A histidine on a loop, flanked in sequence by an arginine and a tyrosine, is the landmark of this site on the acyl carrier protein phosphodiesterase from Bacteroidota. The site also takes in a cluster of acidic side chains and a patch of methionines and aromatic rings.

Target sequence: MNYLAHLYLSGSDPDITIGNFIGDFVKGKAFERFDPKIQTGVLLHRTIDEYTDSHPVVMQSKERLRPNYRHYAPVIVDIFYDHFLAAKWNDFHHEPLLQFTERFFDLTSDYAHIIPDKARQMLAYMKRDNWLYHYQHLRGIQQVLNGMSRRTTFDSHMELALADLKEDYEAYEHEFMTFFPDLKLCAHRFLNENTSPDTL

Starting minibinder, 74 residues: SEEIEFLRELADILREQPDNRRAYSAFMSALRPMLIIGVPEEEDEELLDLAKEVPDIPMAYEEAVEEAEEEAEQ

Backbone model:
Amino acid sequence: MNYLAHLYLSGSDPDITIGNFIGDFVKGKAFERFDPKIQTGVLLHRTIDEYTDSHPVVMQSKERLRPNYRHYAPVIVDIFYDHFLAAKWNDFHHEPLLQFTERFFDLTSDYAHIIPDKARQMLAYMKRDNWLYHYQHLRGIQQVLNGMSRRTTFDSHMELALADLKEDYEAYEHEFMTFFPDLKLCAHRFLNENTSPDTL
Amino acid sequence: SEEIEFLRELADILREQPDNRRAYSAFMSALRPMLIIGVPEEEDEELLDLAKEVPDIPMAYEEAVEEAEEEAEQ
């Protein structure tokens, strides 16, 4: 899953949310240097990605893109699924999407001292254009894909993927709606097993 | 760089254990920021070589390079 889903699945704990956000930038056992709840957030990030990467429904989405996008297909599917989460946001969360994203960006200011430098660089792009809010619009998805395509070390063609989303829109939507309830249960189970009831 | 060294270690694991889901997900997690932020130009070729070694990456190194060169020329 891409960043919006990770933030949504983190629940309300700010330490867990930050740990999940920085998870791509915290390799191997490096997470052990953080406070316990931030460590839980990093492990939640890894659990979400391991579950997503191996899910048969997600594999169906990736197979559709693999001929044209190869090793970028998983990244593109993650962006497509965050589009459906953002576009259907009111079905998943009571707080309006804009307020949810702004609250997250405000939270990152309180954690500047622990956010890795490369995570801070990515955060600057996300805040400037509010990627998380604009995932709900196809125009916003195009802007994100354009940005990633310009920053790849070789031509990924990811800027072309919006046409693939439009062509099979209902198929990707059905796959997201089938998969995401399973992922929510996975994340909820992880949090129940790795957090104390007294600290919730 | 430390990122390329980490990807190399994971590629070595995946060469020995192609179905290691944890190592695969760690590889993809490390790759994602490189796609967002970019890498120094001198690391481009090694990144392509490592991506070629991951079992769920369907393209041969040569085919990926050929497509990148064709797009750059157009």

Nothing here has been assayed: the structures and all effects on binding are a model's predictions. Each trial alters the parent sequence, meaning the best design up to that point. Target residues are always labeled as such, and all others belong to the binder.

Trial 1 makes the replacement P55H in helix 3, and the predicted verdict is greatly improved binding. The starting design cannot be placed reliably on the target, whereas the variant docks with H55 against target R66, R70 and H71. Proline lacks the amide hydrogen that a helix needs, so the gain may owe more to removing it than to adding histidine. P55H enters the parent sequence.

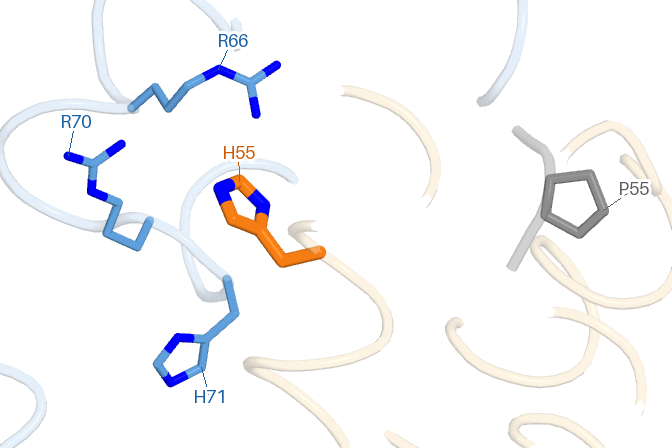
P55H, with the old binder laid onto the new pose, the old side chain gray, the new one orange, and target R66, R70 and H71 blue. Dashes in these pictures mark polar contacts in a single prediction; some don't hold up in repeat predictions, and the text doesn't count them.

The S25D variant, trial 2, is one to drop, as it is expected to bind far worse. S25 in helix 2 rests against target E50 and hydrogen-bonds to target D53. With aspartate there, no dependable binding mode emerges, probably because a carboxylate is repelled by the two acids that accommodate a neutral hydroxyl.

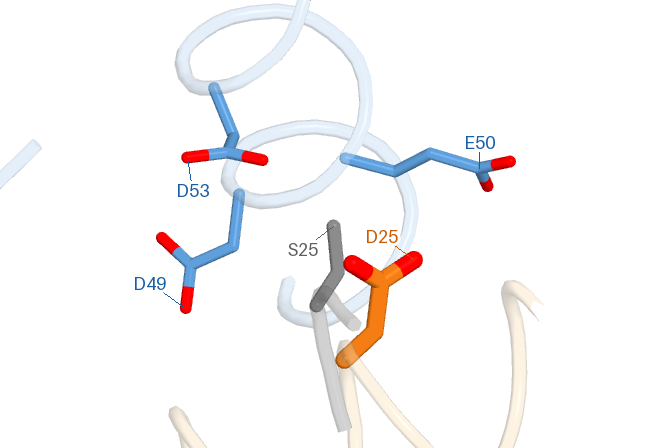
S25D beside target D49, E50 and D53.

Computed affinity after F6Q/I37W, trial 3, is sharply reduced. In the parent sequence, F6 in helix 1 lies against target K27, and I37 in helix 2 fits among target F25, K118, Q121 and M122. The variant has no reliable placement. Tryptophan may be too bulky for that space, and glutamine gives up an aromatic surface, but the two effects cannot be separated.

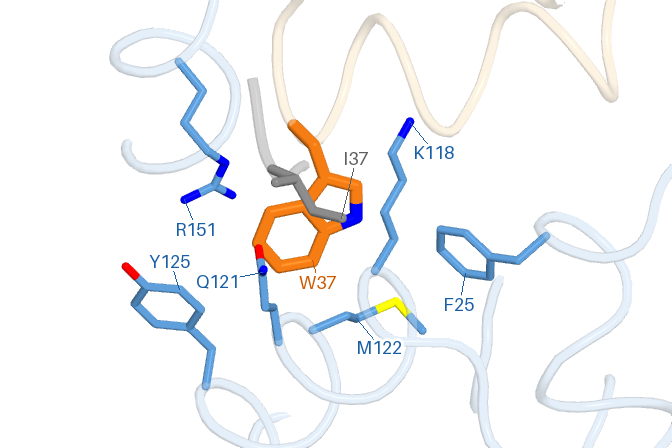
I37W among target F25, K118, Q121, M122, Y125 and R151.

Trial 4 is S29H/I36G, which modeling suggests loosens binding severely. Both positions are in helix 2. S29 hydrogen-bonds to target D24, while I36 nestles against target Y3, M122, W131 and M148 and makes a backbone hydrogen bond to target R151. The variant does not dock convincingly. Glycine would strip out a hydrophobic anchor and could weaken the helix, though the histidine may share the blame.

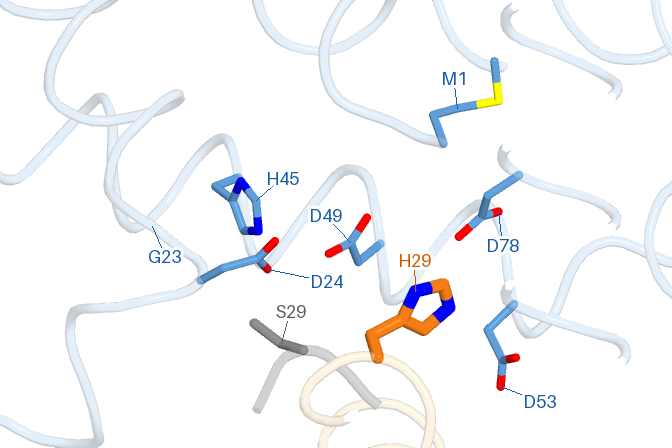
S29H with target D24, H45, D49 and their neighbors.

For F6Y, trial 5, the model's verdict is improved binding. The ring still lies along target K27, and its new hydroxyl hydrogen-bonds to the backbone of target G28. Elsewhere, R32 gains a hydrogen bond to the backbone of target M1, while I36 parts from target Y3 and I37 from target F25. Adding a polar bond without surrendering the ring is a plausible source of the gain. F6Y is carried forward.

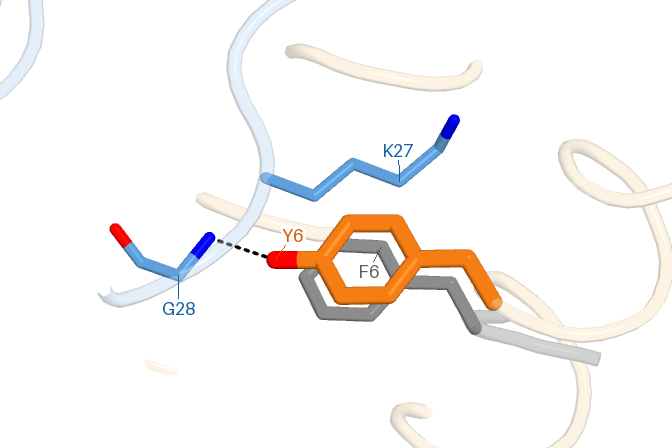
F6Y next to target K27 and G28.

The E3K variant of trial 6 is discarded, with far weaker predicted binding. E3 in helix 1 only grazes target K27 and K118, yet the complex becomes uncertain once its charge is reversed. Such light contacts hardly explain so large a loss, although repulsion between the new lysine and those on the target could act at a distance.

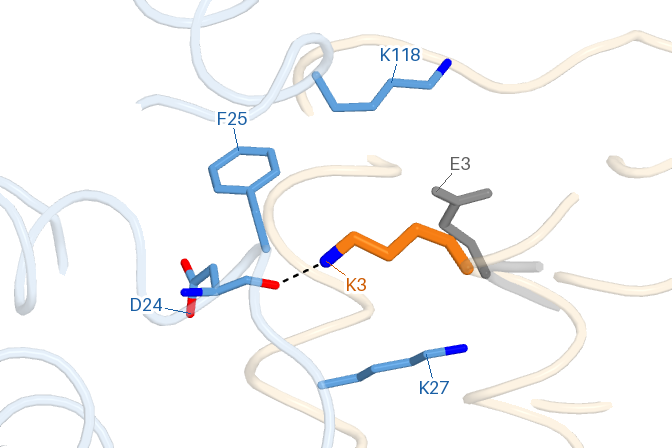
E3K with target D24, F25, K27 and K118.

After L48D/P58R in trial 7, predicted affinity is improved. L48 leans on target H71 and F154; aspartate keeps the phenylalanine contact and hydrogen-bonds to target H71 and Y72. Further along helix 3, P58 has no lasting partner, and R58 merely brushes target D53 and S54. I37 regains target F25, and R21 loses target S54. The new hydrogen bonds, the removal of another helical proline, or both could be responsible. Both replacements join the parent sequence.

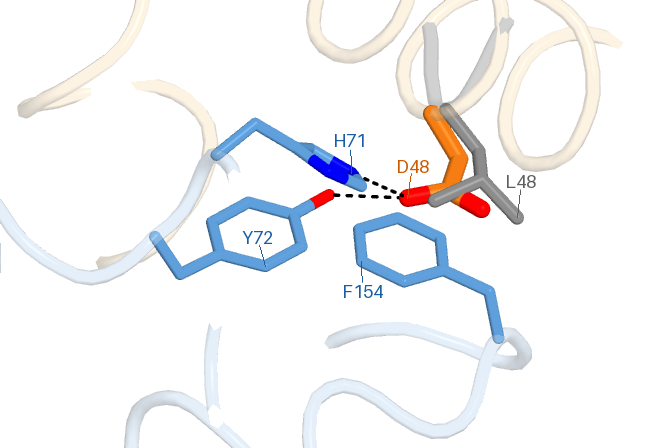
L48D beside target H71, Y72 and F154.

Trial 8 takes S29H alone, and the modeled complex suggests that it loosens binding. Histidine trades the serine's hydrogen bond to target D24 for one to target D49, and also presses against target R46. Meanwhile Y6 loses its bond to target G28, and R32 its close fit against target Y3 and D24. The larger side chain seems to unsettle other contacts, so serine stays.

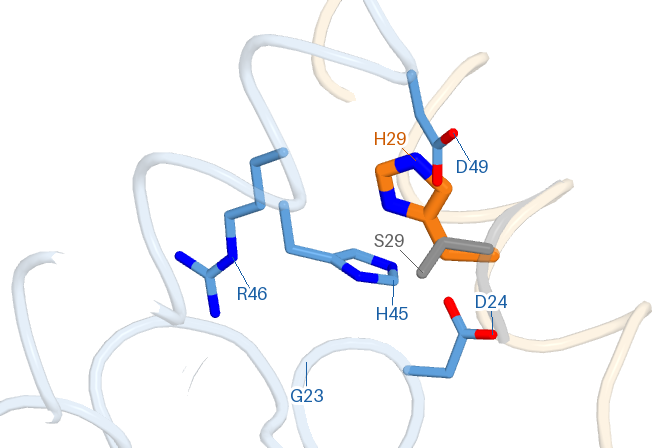
S29H with target G23, D24, H45, R46 and D49.

The computed verdict on H55A, trial 9, is essentially unchanged binding. Alanine still touches target H71 but no longer reaches target R66 or R70, and the salt bridge from D56 to target R70 disappears. In exchange, R58 bonds to the backbone of target D53 and E62 meets target M59. This supports the idea that the main benefit at position 55 is being rid of proline. The parent sequence retains H55.

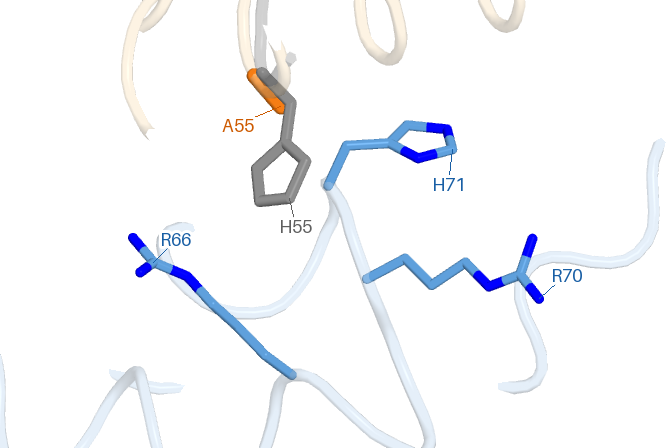
H55A facing target R66, R70 and H71.

The L35Q variant, trial 10, is a drop, predicted to bind much more weakly. L35 in helix 2 sits against target Y72, V75 and M148, and glutamine holds on to the tyrosine alone. I37 also loses target K118, and E62 comes near the like-charged target E63. New contacts from S29 to target H45 and E45 to target F154 do not compensate. A polar amide appears poorly suited to this hydrophobic patch.

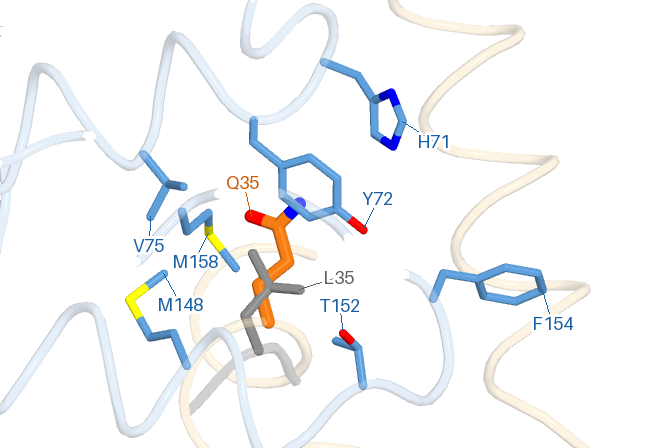
L35Q amid target Y72, V75, M148 and nearby residues.

With P33L/A51Q, trial 11, affinity is expected to fall. Leucine in helix 2 touches target D24 and F25 as proline does, while glutamine in helix 3 keeps target H71 and adds a hydrogen bond to target Y72. E3 gains a salt bridge to target K118, and I36 a contact with target Y3. However, R22 loses its salt bridge to target E50, and R32 lets go of target M1 and Y3. The cost may lie in these indirect changes, and it cannot be assigned to either replacement.

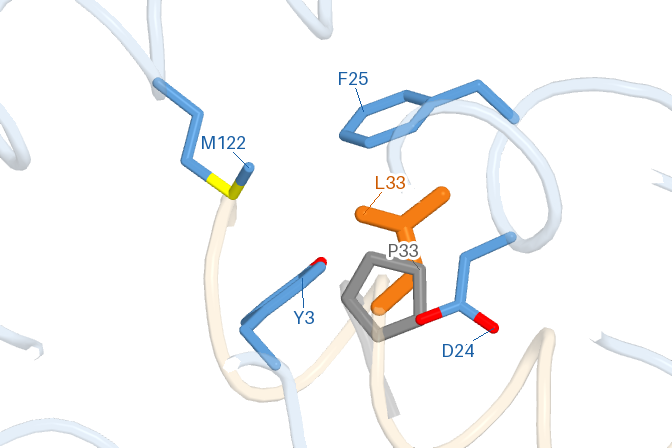
P33L with target Y3, D24, F25 and M122.

In trial 12, the modeled complex suggests that R32I leaves binding about where it is. This helix 2 arginine forms salt bridges with target D24, D49 and D78, bonds to the backbone of target M1 and touches target Y3. Isoleucine exchanges all that for a contact with target V75, while E2 picks up a backbone hydrogen bond to target K27. Perhaps the salt bridges only just repay the cost of taking the charges out of water. R32 remains.

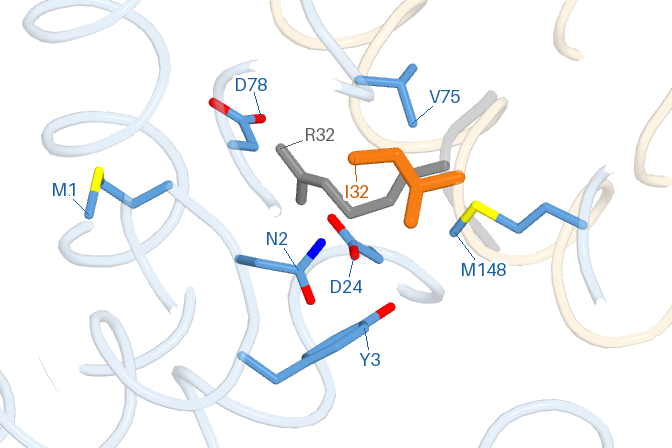
R32I surrounded by target M1, Y3, D24, V75 and D78.

The verdict on L31V/L35R, trial 13, is a large predicted loss of binding. L31 in helix 2 only skims target Y72, and valine makes no persistent contact. R35 keeps target Y72 and hydrogen-bonds to target H71, but abandons target V75 and M148; I37 also loses target F25 and K118. The resemblance to L35Q points to the missing leucine at position 35, although L31V is not tested alone.

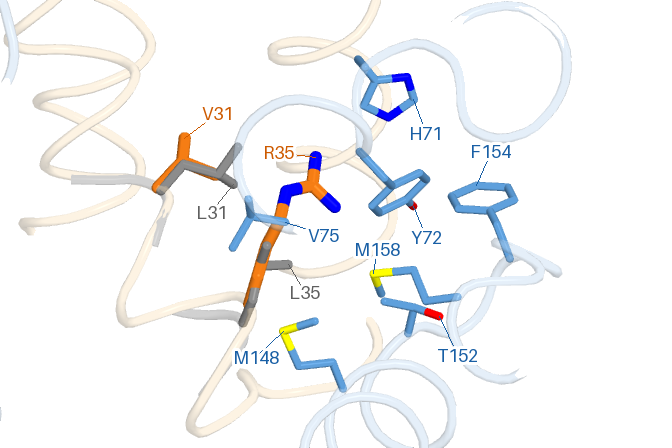
L31V/L35R with target H71, Y72, V75 and M148.

The M28R variant, trial 14, brings no real gain or loss in the model. M28 in helix 2 rests on target P74. Arginine preserves that contact, bonds to the same residue's backbone and forms salt bridges with target D53 and D78. R32 loses its bond to target M1 and I37 its contact with target F25, which may offset the additions. Methionine is retained.

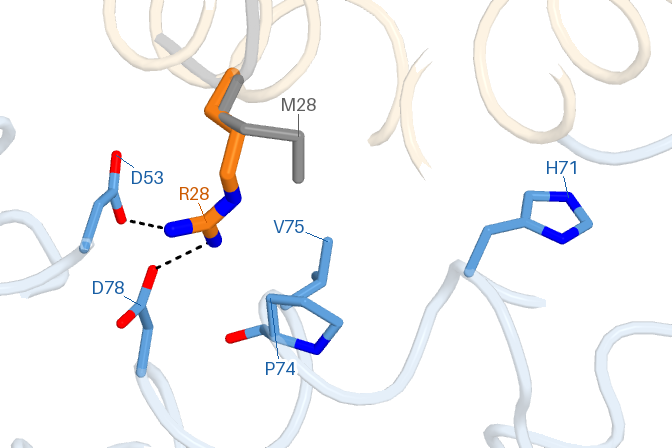
M28R near target D53, P74, V75 and D78.

Predicted affinity after D56E, trial 15, is about the same. D56 in helix 3 pairs with target R70, whereas the longer glutamate finds no regular partner. That salt bridge seems to contribute little, as its harmless loss with H55A also suggests. The replacement is not adopted.

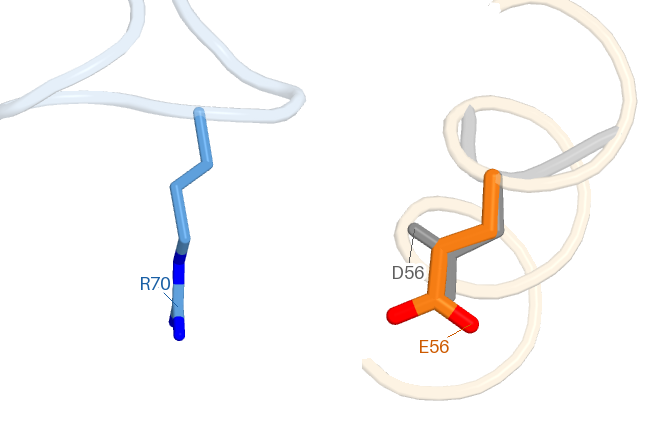
D56E and target R70.

Trial 16 combines R32E/A51S, and modeling indicates looser binding than for the parent sequence. Glutamate touches target V75 but puts negative charge beside target D24 and D78, former partners of the arginine. Serine makes only faint contact with target H71, on which alanine rests. The binder shifts, separating Y6 from target G28, L35 from target V75 and I37 from target F25. Since isoleucine is tolerated at position 32, repulsion is a likelier cause than the lost salt bridges, though A51S may contribute.

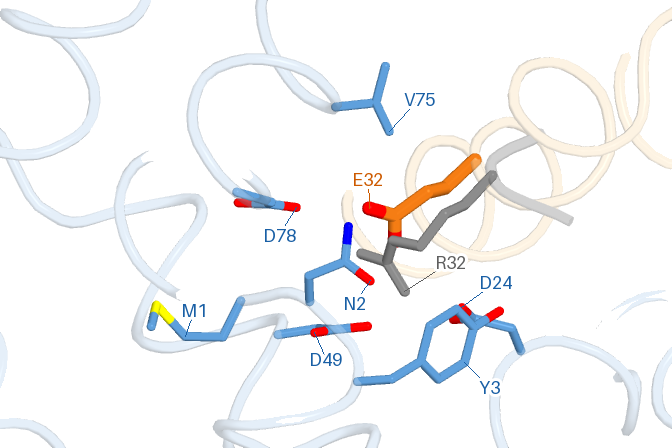
R32E among target D24, D49, V75 and D78.

For A30Y, trial 17, the predicted verdict is little change in binding. A30 in helix 2 scarcely reaches target D24, while tyrosine spreads across target D24, F25 and K27. The S29 hydrogen bond moves from target D24 to target D49, and I37 swaps target F25 for target Y125. There is evidently room for a ring, but the rearrangement may cancel any benefit, and alanine stays.

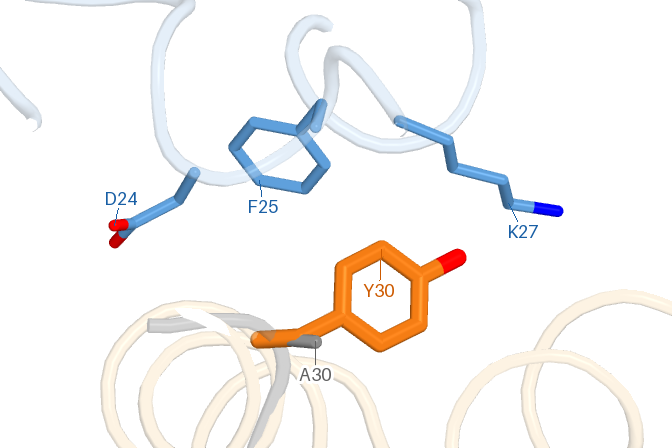
A30Y alongside target D24, F25 and K27.

The R22H variant, trial 18, is computed to bind about as well as the parent sequence and is not taken up. R22 in helix 2 lies against target E50 and forms a salt bridge with it. Histidine maintains the contact through a hydrogen bond, so a polar partner may suffice here without a full charge.

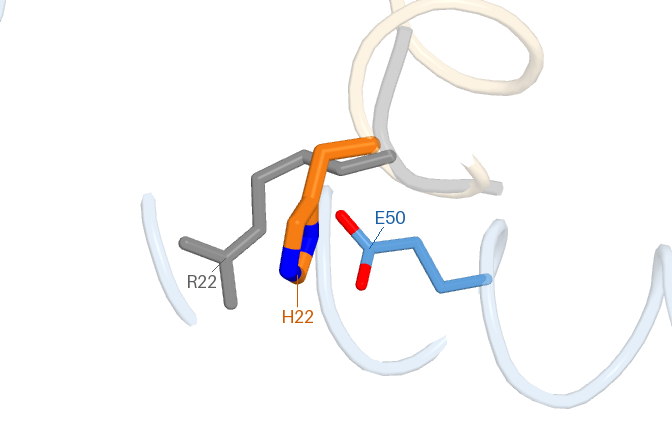
R22H and target E50.

The best design overall is F6Y/L48D/P55H/P58R, which has a confidently modeled interface and is predicted to bind far better than the starting sequence.

Final sequence: SEEIEYLRELADILREQPDNRRAYSAFMSALRPMLIIGVPEEEDEELDDLAKEVHDIRMAYEEAVEEAEEEAEQ

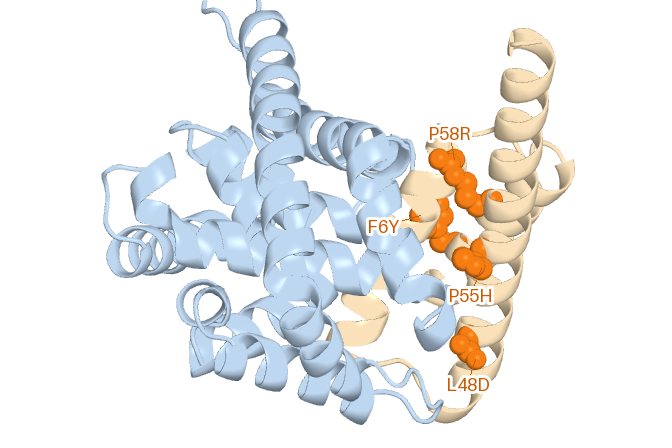
The final complex, with the target pale blue, the binder pale orange and the side chains that differ from the start as orange spheres.

The predictions favor a binder whose helix 2 presents aliphatic side chains to the target's hydrophobic patch: L35 against target Y72, V75 and M148, I36 against target M122, W131 and M148, and I37 against target F25 and M122. The evidence is firmest for L35, since the isoleucines are changed only alongside other residues. Facing the acidic cluster, small neutral serines at positions 25 and 29 are preferred. On the flanks, the model favors tyrosine at 6 to reach target G28, glutamate over lysine at 3, and a helix 3 without proline at 55. Aspartate at 48, bonding to target H71 and Y72, is favored in combination with arginine at 58.

Positions 22, 28, 30, 32 and 56 each accept an alternative, and extra contacts there need not raise predicted affinity. The changes to avoid are acids at 25 and probably 32, lysine at 3, histidine at 29, and polar or charged side chains at 35, with glycine at 36 and tryptophan at 37 also suspect.